Interviewer: The target is an HTH merR-type domain-containing protein from Mesorhizobium.

Target sequence: MKKLSEFCDTIGAKRGDISNWIERLELKTAYATTVPGSARRFSFDNVLELALINGYAKAGVPPQLGVVIADATIRKLHDHGNAKGREWVVFVAGDLQTAQAADSLDEISFDELTSTQPNDAPVFSMVRVGEIVRRVKRLFATPEDAGERSATRAGRLVGEGR

Starting minibinder: SKREIVKEMIEKLEVLVKLAKRDGMKENLEILRAALNYLRKVYNGEEPPLSDEQIEFLRNFIEVMEKIQREVEEAKRQ

This is the structural model for those sequences.
């Protein structure tokens, strides 16, 4: 669990924006109730949702729509860590329905992205969702937890040492 | 004016939401409702006015959704 002050700078978000989104948006992850006199505590899932909304907001997506696209992004990234398209999301401004997720920019079909465009010249936006995920994961890892996980793993089955 | 632009976008989104609900387009419906709710708050003064960048984003969004809806209507004629 993290406080707002412990993650806001790492994800590149303004504290006022985060507070506004928690209060005003229909966020998808479950946020803890406030305890009087204590800062709100945020889970990994909470911070990832907010970080993705922030990343999409910087790419021009209004946060109210960003909730929807961030949720779709999380579902694609979720569970096994084996989902393809974990590094980049590329879209034309306004065209969230045909956004492409890729592991490398080489995989993006710009012809497909432009196929639905009105007659204006397309502007492409990119969000490096893999970097956002890595930052959030690093934020929730601690040196003590890393050492303890190694010891637990070593004692879990055979004690391979580490 | 920006206020008139927002009103026009709301009117288009109201139609798009109605059609998406009628046609069972659940994914489109979710994001269309999010856009409509946001613009209603902007129009009512509950949210700040849109920036020029936001207006362009939302215009493109609505145009793409209208194109998708026309494709759905054309498919029904077959």
């Amino acid at each position: 669990m993290k406080k707002l002050s412990e993650f806001c700078d790492t994800i590149g978000a303004k504290r006022g924006d985060i507070s506004n989104w928690i209060e005003r948006l229909e966020l998808k992850t479950a946020y803890a109730t406030t305890v009087p006199g204590s800062a709100r505590r945020f889970s990994f899932d909470n911070v990832l949702e907010l970080a993705l909304i922030n990343g999409y907001a910087k790419a021009g997506v209004p946060p109210q729509l960003g909730v929807v696209i961030a949720d779709a992004t999380i579902r694609k990234l979720h569970d096994h860590g084996n989902a393809k398209g974990r590094e980049w999301v590329v879209f034309v401004a306004g065209d969230l329905q045909t956004a492409q997720a890729a592991d490398s920019l080489d995989e993006i079909s710009f012809d497909e992205l432009t196929s639905t465009q009105p007659n204006d010249a397309p502007v492409f936006s990119m969000v490096r969702v893999g970097e956002i995920v890595r930052r959030v994961k690093r934020l929730f890892a601690t040196p003590e937890d890393a050492g303890e996980r190694s010891a637990t793993r070593a004692g879990r089955l055979v004690g391979e040492g580490r | 004016s920006k206020r008139e632009i927002v009103k026009e976008m709301i009117e288009k989104l109201e139609v798009l939401v109605k059609l998406a609900k009628r046609d069972g387009m659940k994914e489109n419906l979710e994001i269309l409702r999010a856009a409509l709710n946001y613009l209603r708050k902007v129009y009512n003064g509950e949210e700040p006015p849109l920036s020029d960048e936001q207006i362009e984003f939302l215009r493109n969004f609505i145009e793409v959704m209208e194109k998708i809806q026309r494709e759905v209507e054309e498919a029904k004629r077959q």

Designer: Every structure and every effect on binding discussed here comes from computation, not experiment.

Interviewer: In the binder's third helix, F57 rests against target G60, V61, P62, A93, G94 and L96, and E63 against target P118. Do F57Q and E63I together leave binding intact?

Designer: No, predicted binding is severely impaired, and no reliable complex emerges. Replacing a broadly packed aromatic ring with a polar amide is the likelier cause, though the changes aren't separated. The starting design remains our reference.

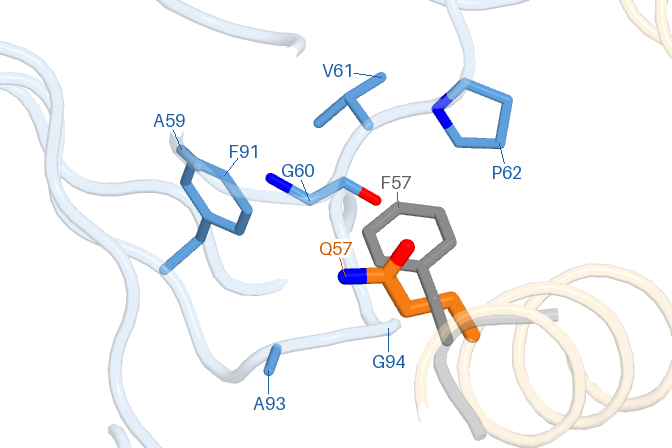
F57Q beside target V61, P62, A93 and G94, with the old side chain gray, the new one orange and target residues blue. Here and below, any dashes link polar atoms that lie close in one sampled model; the text follows the consensus of the predictions, so the two can differ.

Interviewer: Binder A34, in helix 2, grazes target Q64, L65 and V68, while F61, in helix 3, packs against target L65 and G94. Would you expect A34S with F61Y to bind less well?

Designer: Yes, the predicted binding is weaker. S34 still only grazes its neighbours, and Y61 keeps G94 but loses L65. The tyrosine's hydroxyl may suit that nonpolar spot poorly, although serine could contribute too.

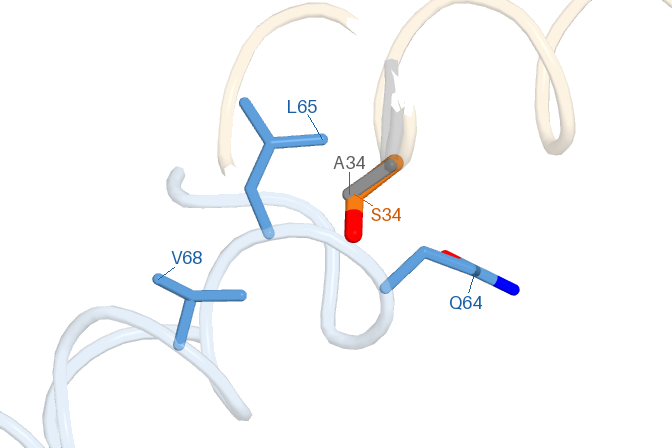
A34S with target Q64, L65 and V68.

Interviewer: Next, N60H with F61A. Binder N60 lies against target A93, right beside F61. What is the prediction for complex formation?

Designer: It is predicted to be strongly disfavoured, with no dependable binding arrangement. Alanine probably leaves a gap where the ring met target L65, but the bulkier histidine may share the blame.

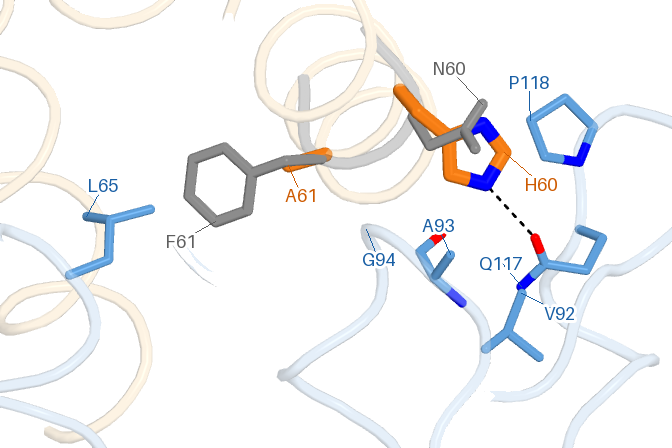
N60H and F61A near target L65, A93 and G94.

Interviewer: Binder A35, in helix 2, contacts target L65, and binder M65, in helix 3, contacts target Q97. How do A35Y and M65W affect recognition?

Designer: Predicted recognition suffers badly, and the binder cannot be placed with confidence. Both changes add large rings at existing contacts, so crowding is plausible at either site.

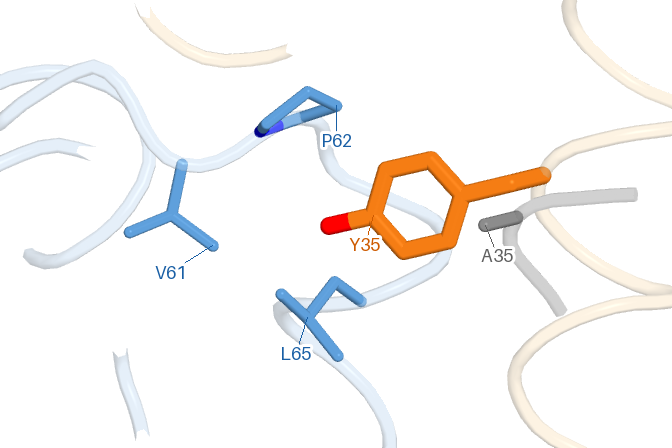
A35Y with target V61, P62 and L65.

Interviewer: Binder Y38, in helix 2, lies against target P62 and Q64. Does binding survive Y38H combined with N60F, at the contact with target A93?

Designer: No, it is predicted to be far weaker, without a trustworthy pose. Histidine offers less nonpolar surface than tyrosine, and phenylalanine may be too large beside the target's loop. Either could be responsible.

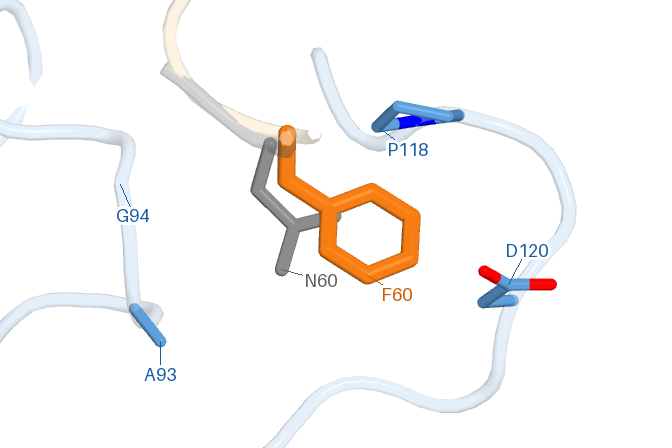
N60F, laid onto the reference pose, near target A93, G94 and P118.

Interviewer: In helix 2, binder K26 has no lasting target contact, while I31 packs against target L65, V68 and L96. Should K26E with I31L bind less well than the reference?

Designer: No, better binding is predicted, and this becomes the reference. L31 keeps V68 and L96, though it and binder A35 both lose L65, and E26 makes no steady contact. The contacts don't explain the gain. Leucine's greater helix propensity or the charge reversal might.

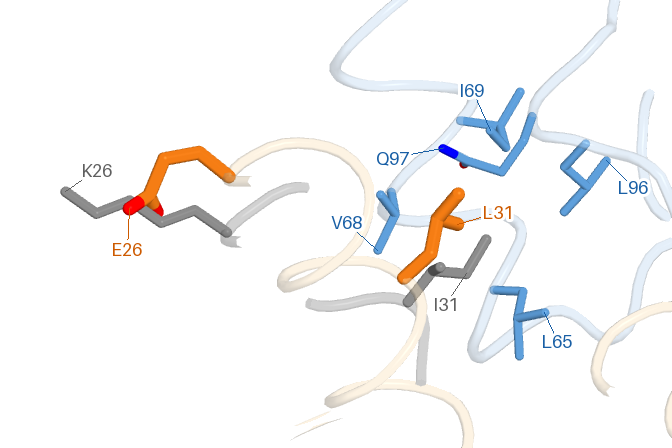
I31L and K26E, with target L65, V68, I69 and L96.

Interviewer: On the same helix, E27 brushes target Q97. E30 forms a salt bridge with target K28, packs against V68 and sits near the like-charged D71. Predict the outcome of E27Q with E30T.

Designer: Complex formation is predicted to be disfavoured. Q27 still brushes Q97, and T30 keeps V68 but loses the salt bridge. That pairing may be worth more than relief from D71, though both changes remove a charge.

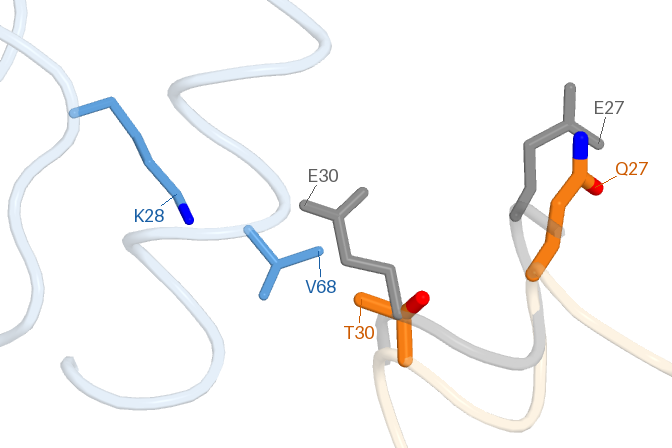
E30T and E27Q, with target K28 and V68.

Interviewer: Binder L31 now touches target V68 and L96. Can you help me understand the effect of L31M alone?

Designer: Recognition suffers in the prediction. M31 keeps both neighbours and reaches target I69, but binder F61 loses target L65. The longer, more flexible chain may disturb the packing nearby, so a new contact need not be a gain.

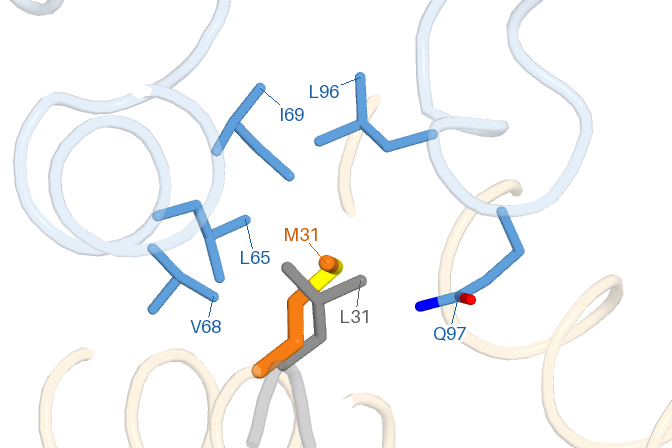
L31M among target L65, V68, I69 and L96.

Interviewer: Do L31V and F61A, changing the residues that meet target V68, L96, L65 and G94, preserve binding?

Designer: No, predicted binding falls sharply, and no convincing complex forms. Shrinking both side chains probably hollows out the hydrophobic centre. The earlier variant carrying F61A fared just as badly, so valine's own effect is unclear.

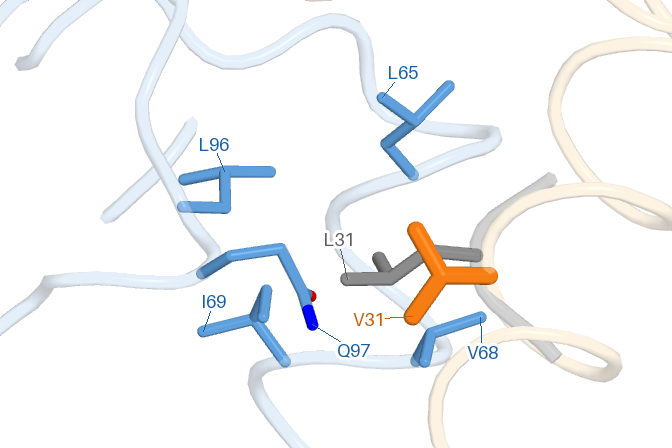
L31V, laid onto the reference pose, among target L65, V68, I69 and L96.

Interviewer: Binder L29, in helix 2, makes no steady target contact, and F61 still meets target L65 and G94. Is L29A with F61M predicted to bind less well than the reference?

Designer: No, much better binding is predicted, making this the reference. A29 also lacks steady contact, M61 keeps target L65, and the binder shifts. Its E27 gains a salt bridge with target R75 and packing on L96, and its M25 reaches Q97, while F57 gives up P62, G94 and L96. Methionine may supply hydrophobic bulk with enough flexibility to let the helices resettle, but L29A could matter too.

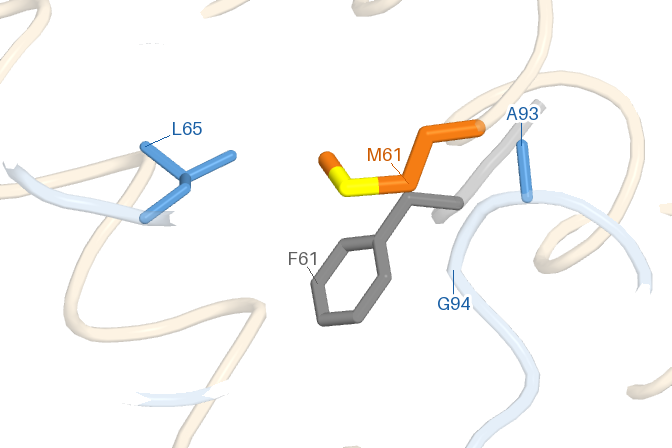
F61M with target L65, A93 and G94.

Interviewer: Binder Y38 now covers target P62, Q64 and L65, while binder M65 only skims G94 and D95. What do you predict for Y38D with M65T?

Designer: Complex formation is predicted to be heavily disfavoured, with no credible pose. A short, charged aspartate on that largely nonpolar patch is the main suspect, although threonine is also a poor helix former.

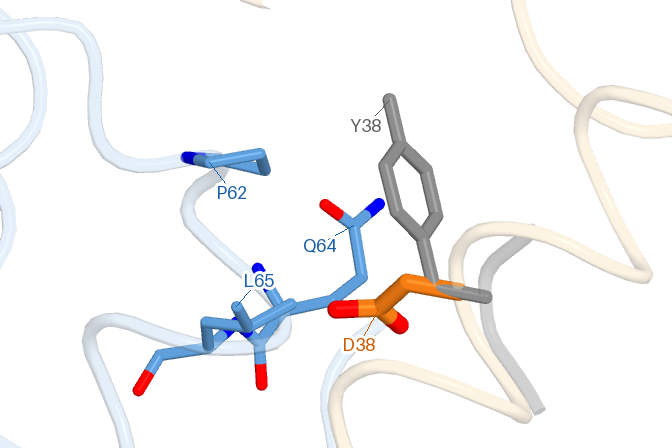
Y38D, laid onto the reference pose, by target P62, Q64 and L65.

Interviewer: Binder E30 pairs with target K28 and touches V68, and Q54, in helix 3, rests on target P62. What happens to recognition with E30Q and Q54D?

Designer: It is predicted to suffer greatly, and the binder's placement becomes uncertain. Glutamine cannot form the salt bridge, and aspartate would bring a shorter, charged side chain to the proline. Their shares can't be separated.

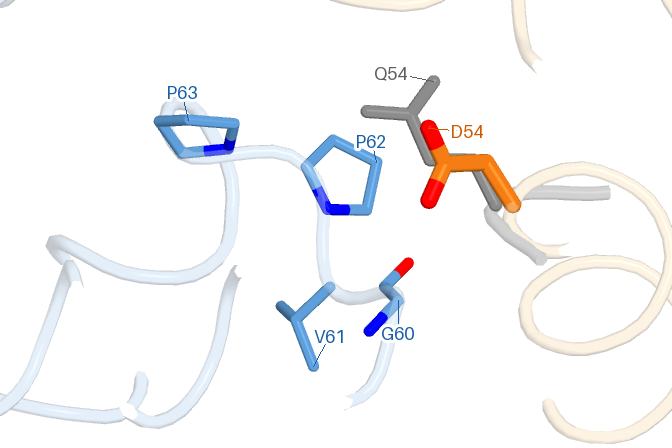
Q54D, laid onto the reference pose, near target G60, V61 and P62.

Interviewer: In helix 3, E63 just reaches target P118, and K67 packs against target Q117 and hydrogen-bonds to its backbone. Do E63F and K67V leave binding intact?

Designer: No, predicted binding is much weaker. F63 merely grazes target D120, and V67 touches P118 instead of Q117. Valine lacks lysine's reach and its hydrogen-bonding group, which may explain the loss, though phenylalanine isn't cleared.

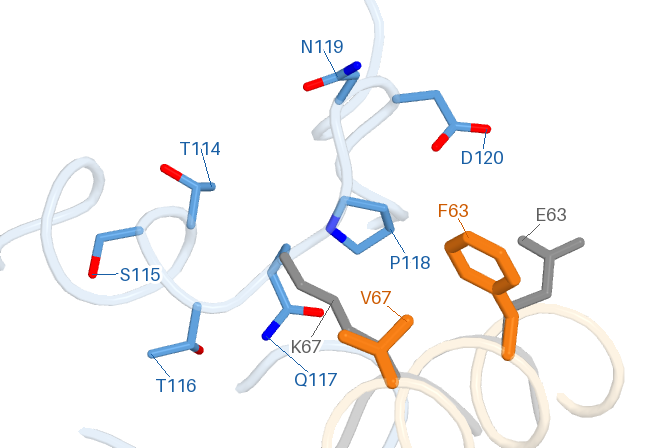
K67V and E63F beside target Q117, P118 and D120.

Interviewer: Binder R59, also in helix 3, has no persistent target contact. Would R59K bind less well?

Designer: No, comparable binding is expected. Lysine keeps the charge and likewise makes no steady contact, so little presumably changes at the interface. The reference keeps R59.

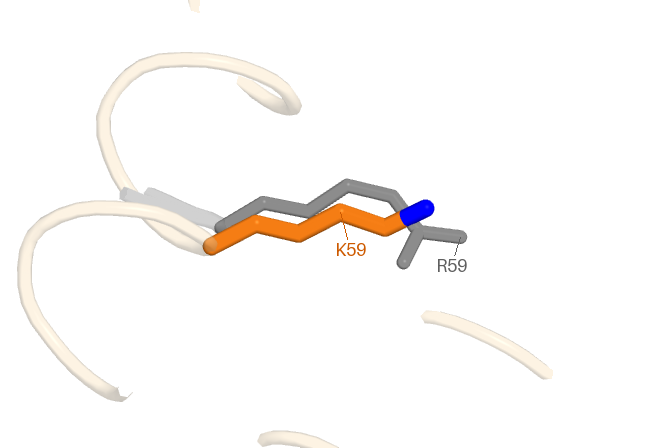
R59K, with no target residue close enough to be drawn.

Interviewer: Predict the outcome of Q54M with E63Y, where the old residues rest on target P62 and skim target P118.

Designer: The prediction disfavours the complex. M54 keeps P62, Y63 packs against P118, and binder F57 regains P62. But the salt bridge to target R75 passes from binder E27 to E30, which is also close to the like-charged D71, and binder E27 and N28 lose backbone hydrogen bonds to target Q97. Those distant losses may outweigh the local packing.

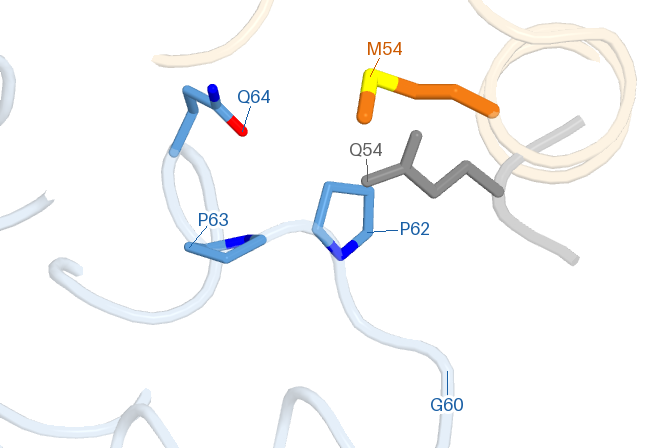
Q54M near target G60, P62 and Q64.

Interviewer: Suppose E63Y, next to target P118, is paired instead with E53D, whose glutamate in helix 3 only brushes target G60. How does recognition fare?

Designer: It looks essentially the same in the prediction, so the reference stands. D53 still brushes G60, and Y63 packs against and hydrogen-bonds to target D120 without a net benefit. Tyrosine seems tolerable here, which points tentatively to Q54M in the previous variant.

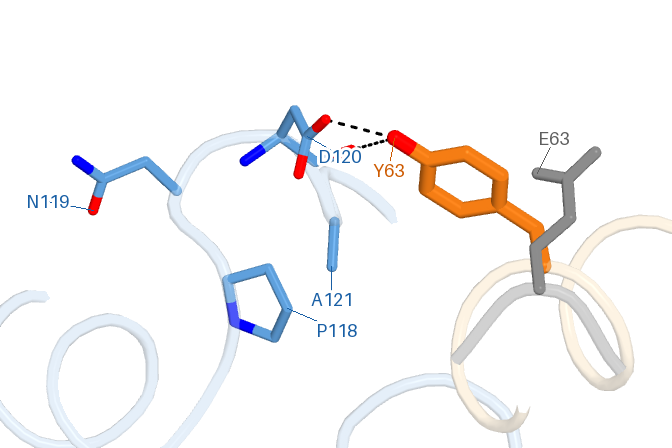
E63Y near target P118, N119 and D120.

Interviewer: Binder N28, in helix 2, hydrogen-bonds to target D95 and the backbone of L96 and Q97. It also packs against Q97 and bonds to it through its own backbone. Does N28I leave binding intact?

Designer: No, it greatly impairs predicted binding. I28 keeps only the packing on Q97. The binder shifts, and although its F57 regains target P62 and G94, its M25 and E27 lose their hold on L96 and Q97. The asparagine's amide appears to anchor this region, which a hydrocarbon side chain cannot do.

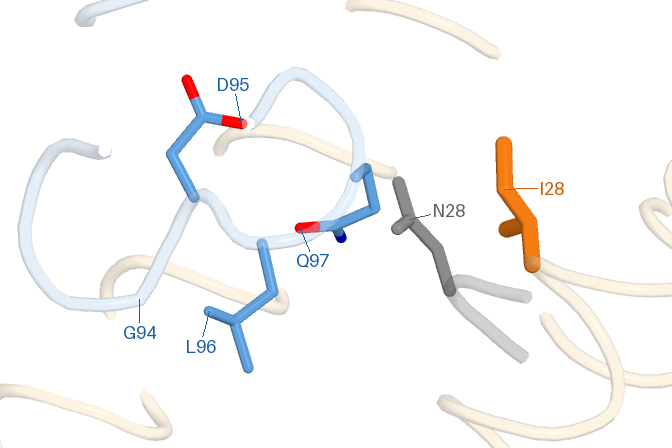
N28I beside target D95, L96 and Q97.

Interviewer: Binder M65 makes only glancing contact with target G94 and D95. Would you expect M65N to bind less well?

Designer: No, better binding is expected, and it becomes the reference. N65 hydrogen-bonds to the backbone of target G94. Binder N60 gains a bond to the backbone of A93, and F57 now packs against target L65. A compact amide seems to suit this loop's exposed backbone better than a loosely placed methionine.

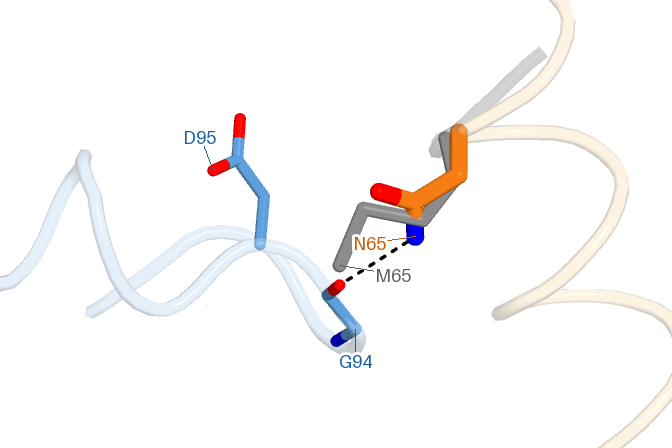
M65N with target G94 and D95.

Interviewer: Binder A35 touches target L65, and Y38 spans target P62, Q64 and L65. What is the prediction for A35W with Y38L?

Designer: Complex formation is predicted to be strongly disfavoured. W35 contacts P62 and L65, but L38 keeps only P62. Binder F57 trades target L65 for A93, E27 loses L96, and N60 loses its hydrogen bond. Moving the bulk from position 38 to 35 probably disturbs the fit of both helices.

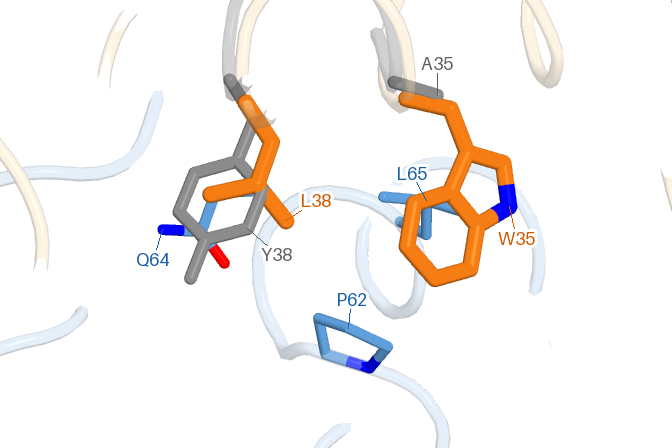
Y38L and A35W with target P62, Q64 and L65.

Interviewer: Which design comes out best overall?

Designer: The one carrying K26E, L29A, I31L, F61M and M65N. It is predicted to bind far better than the start, with a confidently modelled interface.

Its sequence: SKREIVKEMIEKLEVLVKLAKRDGMEENAELLRAALNYLRKVYNGEEPPLSDEQIEFLRNMIEVNEKIQREVEEAKRQ

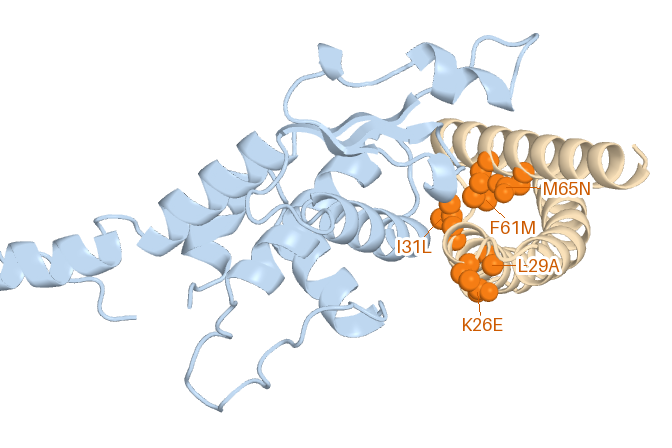
The whole final complex, with the target pale blue, the binder pale orange and side chains that differ from the start as orange spheres.

Interviewer: So what does this target want from a binder?

Designer: The predictions favour a closely fitted hydrophobic centre around target L65. Binder L31 meets it along with V68, I69 and L96, and does better than methionine there. Flexible M61, aromatic Y38 and F57, and small A35 complete that centre, with Y38 and Q54 covering target P62.

Around it, they favour amides that bond to the target's stretch from A93 to Q97. Binder N28 and N65 have the clearest support, since each was examined through a single change, and N60 joins them. Acidic binder residues at 27 and 30 pair with target R75 and K28, while the long K67 reaches target T116 and Q117. Binder positions 53, 59 and 63 look more forgiving.

The predictions argue against large rings at binder positions 35, 60 and 65, alanine or tyrosine at 61, replacing the aromatics at 38 and 57, and removing the charge at 30, though all of that rests on paired changes. Most directly, they warn against trading the hydrogen bonds of N28 for hydrophobic bulk.